# Side-chain recognition between a minibinder and a methyltransferase domain

The target was the methylated-DNA-[protein]-cysteine S-methyltransferase DNA binding domain-containing protein from Chloroflexota.

Target sequence: MTFREKILSKHDLPKIKKAPKTWGGGSMLIPHPASVMNLIDLIPKKQILDIVTFRSILALQHDVDICCPLTTGIFVKHVVQGYQEGSIRTPYWRVLKAKGALNEKFPGGIDGHKDQLICDGLSIIQKRKKHYVEKYRDFLFAVK

Starting minibinder sequence: SESLWALAEEILEFIREYASPYLSPKEYDAFYKAAVKVVEEAAGSDDDDDDDDDNSEDSLSKRLQDLADDFFAASKDDD

Backbone model:
């Protein structure tokens, strides 16, 4: 079973649950993995979403307080794994860490992620040991 | 420190119930061990009320969110 097949298969998702107290205790979305993949698919060349804004978009779409960081992260990983095996073409490199930071755990590490973003037409800056999309807020994808 | 473990247990139980169906046994075990380590570090910090900054539930919450964001961003295994 490919990661594409896993993501598109029938799940008992999405679910709305009470968030752990550690995360505010409000309403929380556990998203369907297809919803995570579909949101990434909407991000065009030269635009991005940091993971915090990404989760807030999903939460807003479901009228809840937060979207679960853990399951969202897992489903992004599955999209990346699908891309690596050739079953998914979703532009996962357009999803950044908080504040527009590049992700060293993506395929090819920091250099690989940097190359993908540069090919999209974005500029990368280094601040100490971390790399960021320069002026990332100017390139945030607006779903509406 | 005991209250930190109660909060961490809430998150670990959530992972078992709602996230584990989407993880391999190895991924689940690896994340569980990483989360326990974060809690142990936070609990040790709480006991040492010395010249430190922020620590509290807020710090634990942020560290666990950071763990989730970093742990699942991509596989570090080849495969």
């Amino acid at each position: 079973m490919t990661f594409r097949e896993k993501i598109l298969s029938k799940h008992d998702l999405p679910k709305i649950k009470k968030a752990p107290k550690t995360w505010g205790g409000g309403s929380m979305l556990i998203p369907h993995p297809a919803s995570v993949m579909n949101l990434i698919d909407l991000i065009p060349k030269k635009q991005i979403l940091d993971i915090v804004t990404f989760r807030s978009i999903l939460a807003l779409q479901h009228d809840v307080d937060i979207c679960c960081p853990l399951t969202t992260g897992i489903f992004v990983k599955h999209v990346v794994q699908g891309y690596q095996e050739g079953s998914i073409r979703t532009p996962y490199w357009r999803v950044l860490k908080a504040k527009g930071a590049l992700n060293e755990k993506f395929p090819g590490g920091i250099d690989g992620h940097k190359d993908q973003l540069i090919c999209d037409g974005l500029s990368i800056i280094q601040k100490r040991k971390k790399h960021y999309v320069e002026k990332y807020r100017d390139f945030l994808f607006a779903v509406k | 420190s005991e209250s930190l473990w109660a909060l961490a247990e809430e998150i670990l139980e959530f992972i078992r119930e709602y996230a584990s169906p989407y993880l391999s046994p190895k991924e689940y075990d690896a994340f569980y061990k990483a989360a326990v380590k974060v809690v142990e570090e936070a609990a040790g910090s709480d006991d040492d009320d010395d010249d430190d900054d922020d620590n509290s539930e807020d710090s634990l919450s942020k560290r666990l969110q950071d763990l989730a964001d970093d742990f699942f961003a991509a596989s570090k295994d080849d495969d």

All structures and effects on binding were computed, not measured, and reflect how a structure prediction model judged each interface.

## 1. Binder positions 10, 74 and 75

The starting binder served as the first template. With leucine in place of Glu10, isoleucine in place of Ala74 and glutamate in place of Ser75, it was predicted to bind worse. Glu10, in helix 1, had hydrogen-bonded to the backbone of target Lys21, which a leucine side chain cannot do. In the C-terminal loop, Ala74 had rested against target Val80 and Phe106, while Ser75 made only glancing contact. The mutant could not be placed reliably, leaving the cause uncertain.

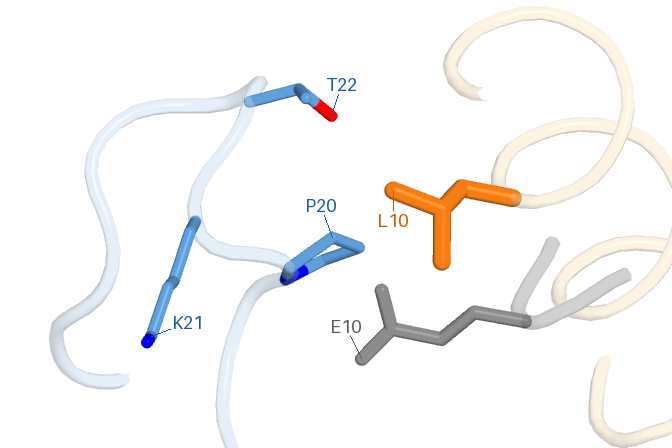
Leucine (orange) in place of Glu10 (gray), with target Pro20, Lys21 and Thr22 (blue). Here and below, any dashes link polar atoms that lie close in one sampled model; a bond that most other predictions lack is treated as absent in the text.

## 2. Binder positions 10, 23 and 27

Arginine in place of Glu10, alanine in place of Leu23 and histidine in place of Glu27 lowered predicted affinity. No dependable pose emerged. Alanine probably covered target Ile74 less well than the loop residue Leu23 had, and histidine could not reproduce the salt bridge from Glu27, in helix 2, to target Lys77.

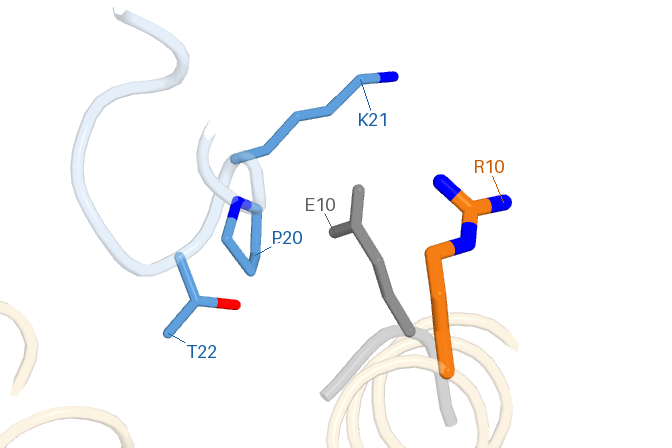
Arginine in place of Glu10, overlaid on the template's pose, with target Pro20, Lys21 and Thr22.

## 3. Binder positions 31, 72 and 74

Leucine in place of Phe31, asparagine in place of Phe72 and tyrosine in place of Ala74 were together predicted to be neutral. Leu31 preserved the contact between helix 2 and target Leu70. Asn72 met target Lys77 instead of Gly73 and Ile74, and Tyr74 found no lasting partner. The loop's original hydrophobic contacts thus seemed dispensable, but the template was kept.

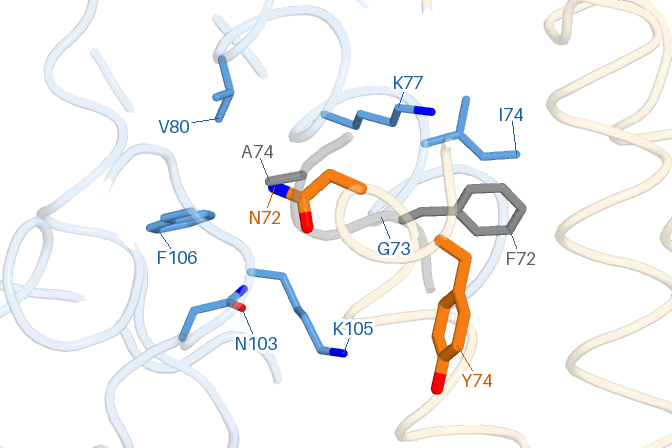
Asparagine in place of Phe72 and tyrosine in place of Ala74, with target Gly73, Ile74, Lys77 and Phe106.

## 4. Binder positions 22 and 74

With leucine in place of Tyr22 and lysine in place of Ala74, computed binding went down. Tyr22, at the end of helix 1, had lain against target Leu13 and Phe75. Leucine may have been a poor substitute for its ring, or lysine may have suited target Val80 and Phe106 badly. The modelled complex was too uncertain to tell.

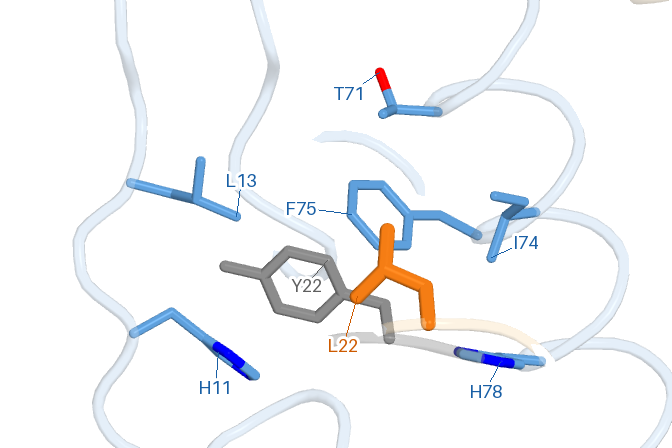
Leucine in place of Tyr22, with target His11, Leu13, Phe75 and His78.

## 5. Binder positions 14 and 19

Tyrosine in place of Phe14 and lysine in place of Ala19, both in helix 1, were jointly predicted to destabilize the complex. Phe14 had occupied a nonpolar patch of target Met28, Cys68 and Leu70, while Ala19 grazed target Thr71 and Ile74. Burying a hydroxyl or a charge there could be costly, although no trustworthy pose was available to show it.

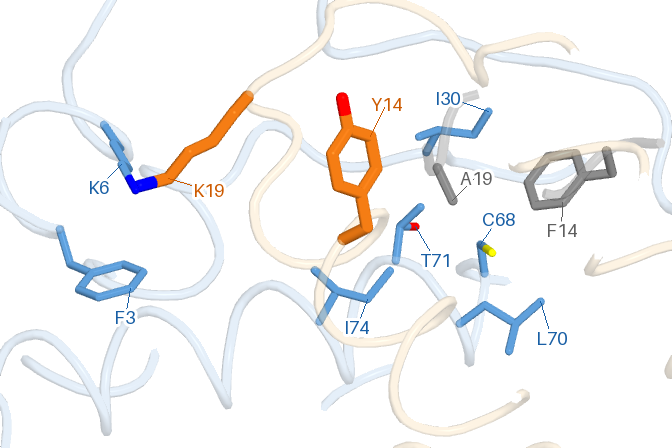
Tyrosine in place of Phe14 and lysine in place of Ala19, overlaid on the template's pose, with target Cys68, Leu70, Thr71 and Ile74.

## 6. Binder positions 19, 65 and 75

A design with glutamine in place of Ala19, asparagine in place of Gln65 and methionine in place of Ser75 was predicted to bind worse. Gln65 had reached from helix 3 to target Trp23 and Pro69, and asparagine may have fallen short. The other mutations added bulk where contact had been light. The binder's placement was unresolved, so neither explanation could be checked.

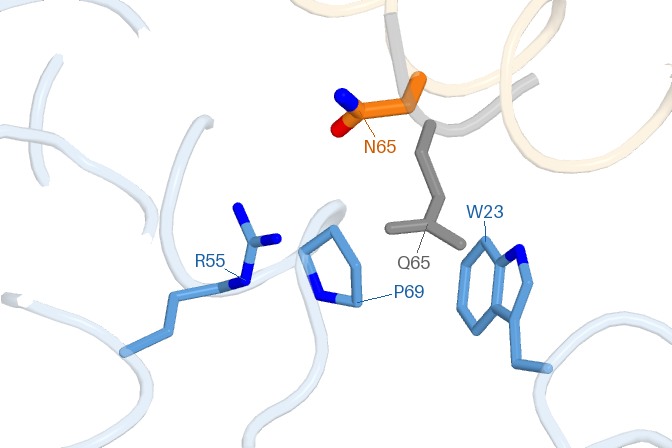
Asparagine in place of Gln65, overlaid on the template's pose, with target Trp23, Arg55 and Pro69.

## 7. Binder positions 23, 72 and 75

Combining phenylalanine in place of Leu23, tyrosine in place of Phe72 and tyrosine in place of Ser75 was predicted to be deleterious. Leu23 and Phe72 had both leaned on target Ile74. Larger side chains may have crowded that spot, but the prediction gave no credible arrangement to inspect.

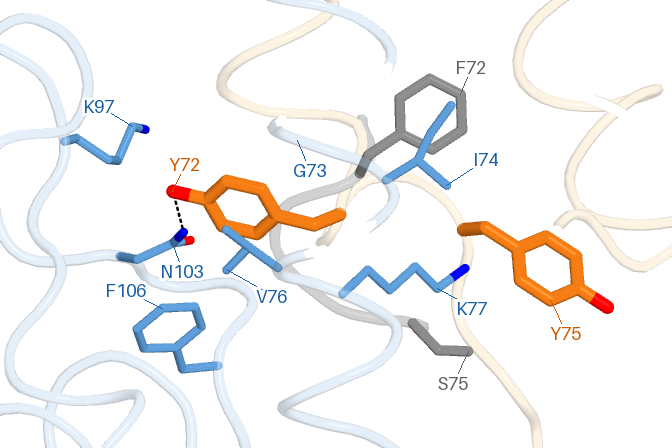
Tyrosines in place of Phe72 and Ser75, with target Gly73, Ile74, Lys77 and Phe106.

## 8. Binder positions 11, 14 and 72

With asparagine in place of Ile11, isoleucine in place of Phe14 and methionine in place of Phe72, computed binding went up, and this design became the template. Asn11, in helix 1, stayed against target Pro20 and Trp23 and added a hydrogen bond to Thr22. Ile14 retained only target Met28, and Met72 only target Gly73. Binder Leu7 and Leu60 newly reached target Lys21 and Thr22, respectively. A better polar match to this target loop plausibly helped, although no mutation was tested alone.

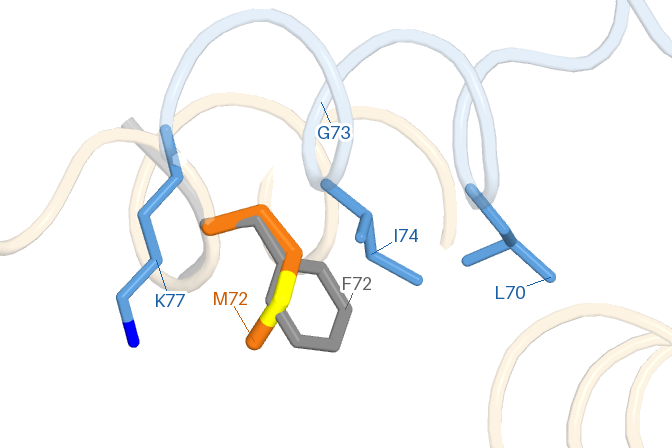
Methionine in place of Phe72, with target Leu70, Gly73, Ile74 and Lys77.

## 9. Binder positions 17 and 22

Lysine in place of Glu17 and phenylalanine in place of Tyr22 gave higher predicted affinity, and both were carried forward. Phe22 gave up the tyrosine's hydrogen bond to target His11 but nestled among His11, Leu13, Phe75 and His78, keeping a backbone hydrogen bond to His78. The ring apparently mattered more than the hydroxyl. In helix 1, Glu17 had brushed target Lys17, whereas its replacement had no stable partner. Binder Gln65 also gained a hydrogen bond to target Trp23.

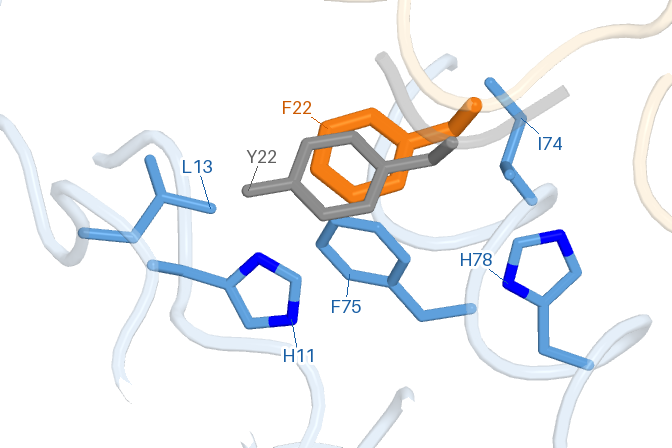
Phenylalanine in place of Tyr22, with target His11, Leu13, Phe75 and His78.

## 10. Binder positions 73 and 76

Serine in place of Ala73 and leucine in place of Lys76 left computed binding about the same, and neither was retained. Ser73 lay against target Lys105 as alanine had, and Leu76 only skimmed that lysine. This stretch of loop seemed to bury little new surface.

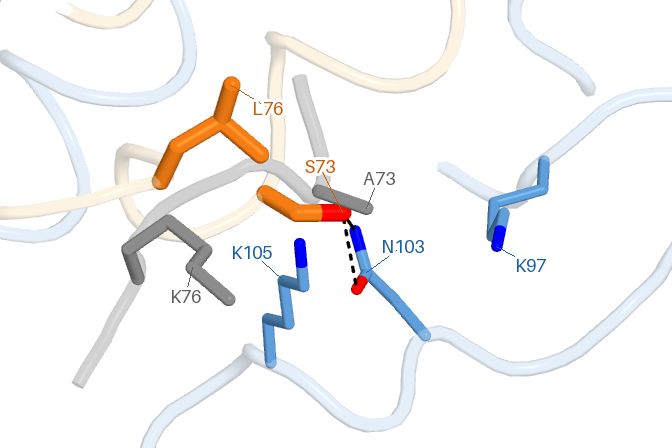
Serine in place of Ala73 and leucine in place of Lys76, with target Lys97, Asn103 and Lys105.

## 11. Binder positions 42 and 73

Leucine in place of Ala42, paired with serine in place of Ala73, was predicted to be neutral, so the template stood. Position 42, in helix 2, made no persistent contact with either side chain. Ser73 only grazed target Asn103, Lys105 and Phe106, suggesting that alanine's closer contact with Lys105 had contributed little.

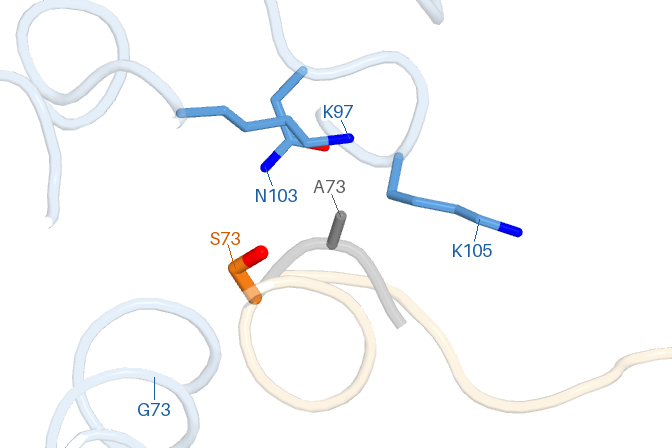
Serine in place of Ala73, with target Lys97, Asn103 and Lys105.

## 12. Binder positions 27, 61 and 75

Glutamine in place of Glu27, arginine in place of Ser61 and glutamate in place of Ser75 were together predicted to destabilize the complex. Uncharged Gln27 lost the salt bridge to target Lys77. Arg61, in helix 3, lay against target Thr22 and Trp23 without serine's hydrogen bond to the Thr22 backbone, and Glu75 made only faint contacts. Binder Glu10 also lost its bond to target Lys21. The added packing apparently did not repay these polar losses.

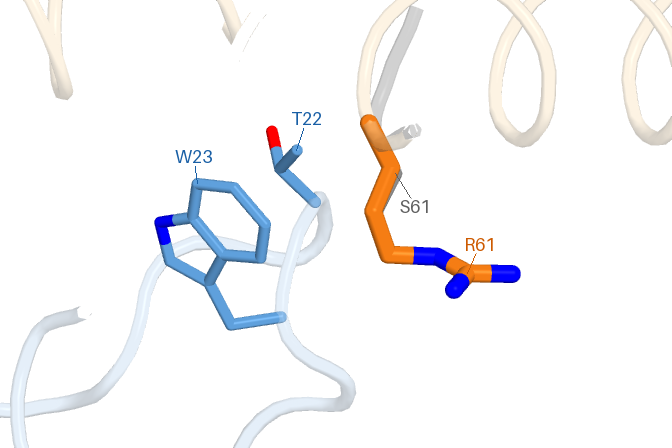
Arginine in place of Ser61, with the template overlaid on the new pose beside target Thr22 and Trp23.

## 13. Binder positions 19, 72 and 74

With leucine in place of Ala19, leucine in place of Met72 and proline in place of Ala74, predicted affinity was lower. Leu19 extended its contact from target Leu70 to Thr71 and Ile74, and the binder shifted. In this template Met72 had reached target Ile51, Gly73, Val76 and Lys97, whereas Leu72 met only Lys77, and Pro74 held no steady contact. Bulk at 19 may have displaced the binder, or branched leucine and rigid proline may have fitted the loop poorly.

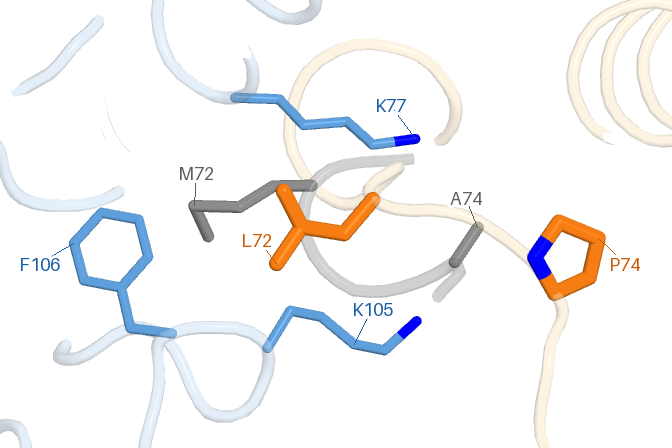
Leucine in place of Met72 and proline in place of Ala74, with the template overlaid on the new pose beside target Lys77, Lys105 and Phe106.

## 14. Binder positions 7 and 71

The design with isoleucine in place of Leu7 and methionine in place of Phe71 was predicted to bind far worse. Phe71, in helix 3, had covered target Ile74, but Met71 merely brushed Lys77. In helix 1, Ile7 touched target Pro20 and Thr22 instead of Lys21 and Thr22, and the hydrogen bonds from binder Glu10 and Asn11 to that loop disappeared. Disturbing both regions at once may explain the size of the drop.

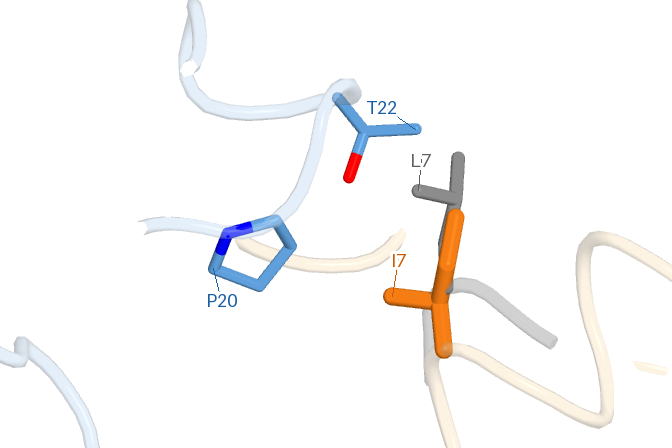
Isoleucine in place of Leu7, with the template overlaid on the new pose beside target Pro20 and Thr22.

## 15. Binder positions 7, 65 and 73

Methionine in place of Leu7, glutamate in place of Gln65 and serine in place of Ala73 left predicted affinity essentially unchanged, and were not adopted. Met7 preserved the contacts with target Lys21 and Thr22, and Ser73 that with target Lys105. Glu65 exchanged contacts with target Trp23 and Pro69, including a hydrogen bond, for a salt bridge to Arg55, seemingly an even trade.

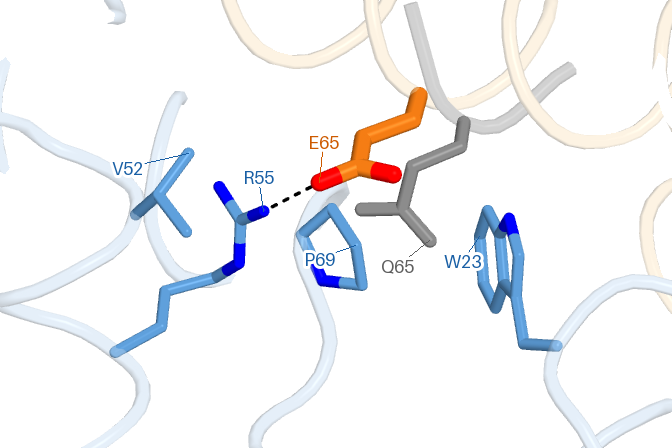
Glutamate in place of Gln65, with target Trp23, Arg55 and Pro69.

## 16. Binder positions 31, 72 and 75

With isoleucine in place of Phe31, valine in place of Met72 and aspartate in place of Ser75, computed binding went down sharply. The shorter, β-branched residues may have failed to reach target Leu70 from position 31, or target Ile51 and Val76 from position 72. No reliable pose was obtained, and a role for Asp75 could not be excluded.

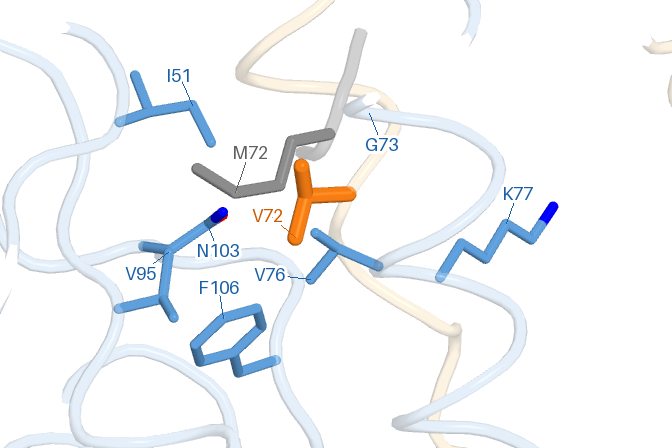
Valine in place of Met72, with target Ile51, Gly73, Val76 and Lys77.

## 17. Binder positions 35, 50 and 73

Isoleucine in place of Ala35, glutamate in place of Asp50 and tyrosine in place of Ala73 were together predicted to be beneficial, and all entered the template. Their own contacts did not explain the gain: positions 35, in helix 2, and 50, in a loop, stayed unengaged, and Tyr73 only skimmed target Lys105. The effect may have been indirect. Binder Asn11 gained a hydrogen bond to target Trp23, and binder Ile14 moved from target Met28 to Ile30, although binder Glu10 lost its bond to target Lys21.

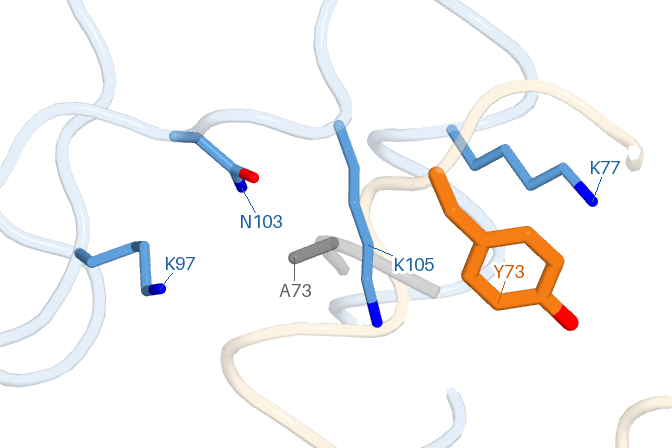
Tyrosine in place of Ala73, with target Lys77, Lys97, Asn103 and Lys105.

## 18. Binder positions 61 and 73

Arginine in place of Ser61 and serine in place of Tyr73 lowered predicted affinity. Local contacts offered little explanation, since Arg61 kept the hydrogen bond to the backbone of target Thr22, albeit with less packing, and Ser73 gained one to target Asn103. Losses elsewhere may have counted: binder Leu7 left target Thr22, binder Glu27 lost a hydrogen bond to target Gln81, and binder Phe31 slid from target Leu70 to Ile74.

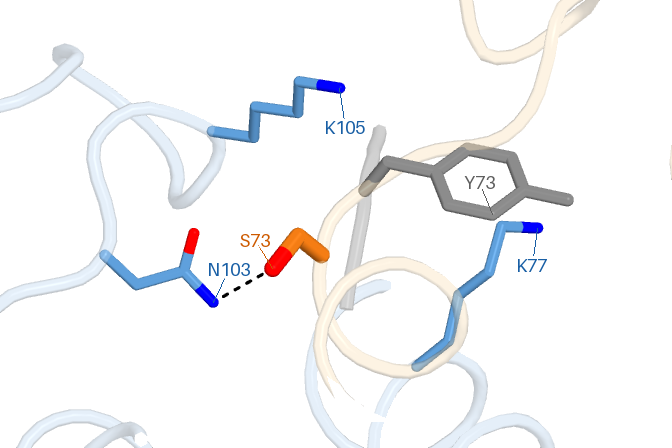
Serine in place of Tyr73, with target Lys77, Asn103 and Lys105.

## What the predictions favored

Design 17 was the best overall, with a confidently modelled interface and far better predicted binding than the starting binder.

Final sequence: SESLWALAEENLEIIRKYASPFLSPKEYDAFYKAIVKVVEEAAGSDDDDEDDDDNSEDSLSKRLQDLADDFMYASKDDD

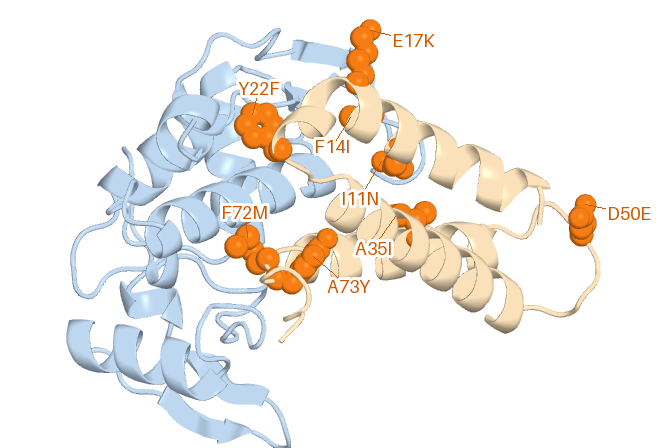
The final complex, with the target pale blue, the binder pale orange and side chains that differ from the start as orange spheres.

The predictions favored nonpolar cover for target Pro69, Leu70 and Ile74, supplied by binder Ile15, Ala19, Leu23, Phe31 and Ala68. Alongside it, binder Phe22 set a ring against target His11, Phe75 and His78, and binder Ile14 and Tyr18 covered target Ile30. The target loop from Pro20 to Trp23 was best matched by small hydrogen-bonding residues, Asn11 and Ser61, flanked by Leu7 and Leu64. Binder acids Glu27, Glu57, Asp69 and Asp70 paired with target Lys77, Lys21, Arg55 and Lys97, respectively.

Because mutations always came in groups, the cautions are tentative. The predictions disfavored designs that replaced Glu10, Leu23, Glu27, Phe71 or Ser75, enlarged Ala19, removed the ring at 22 or put arginine at 61. They also disfavored designs with β-branched residues at 7, 31 or 72, where the best binder carried leucine, phenylalanine and methionine, respectively.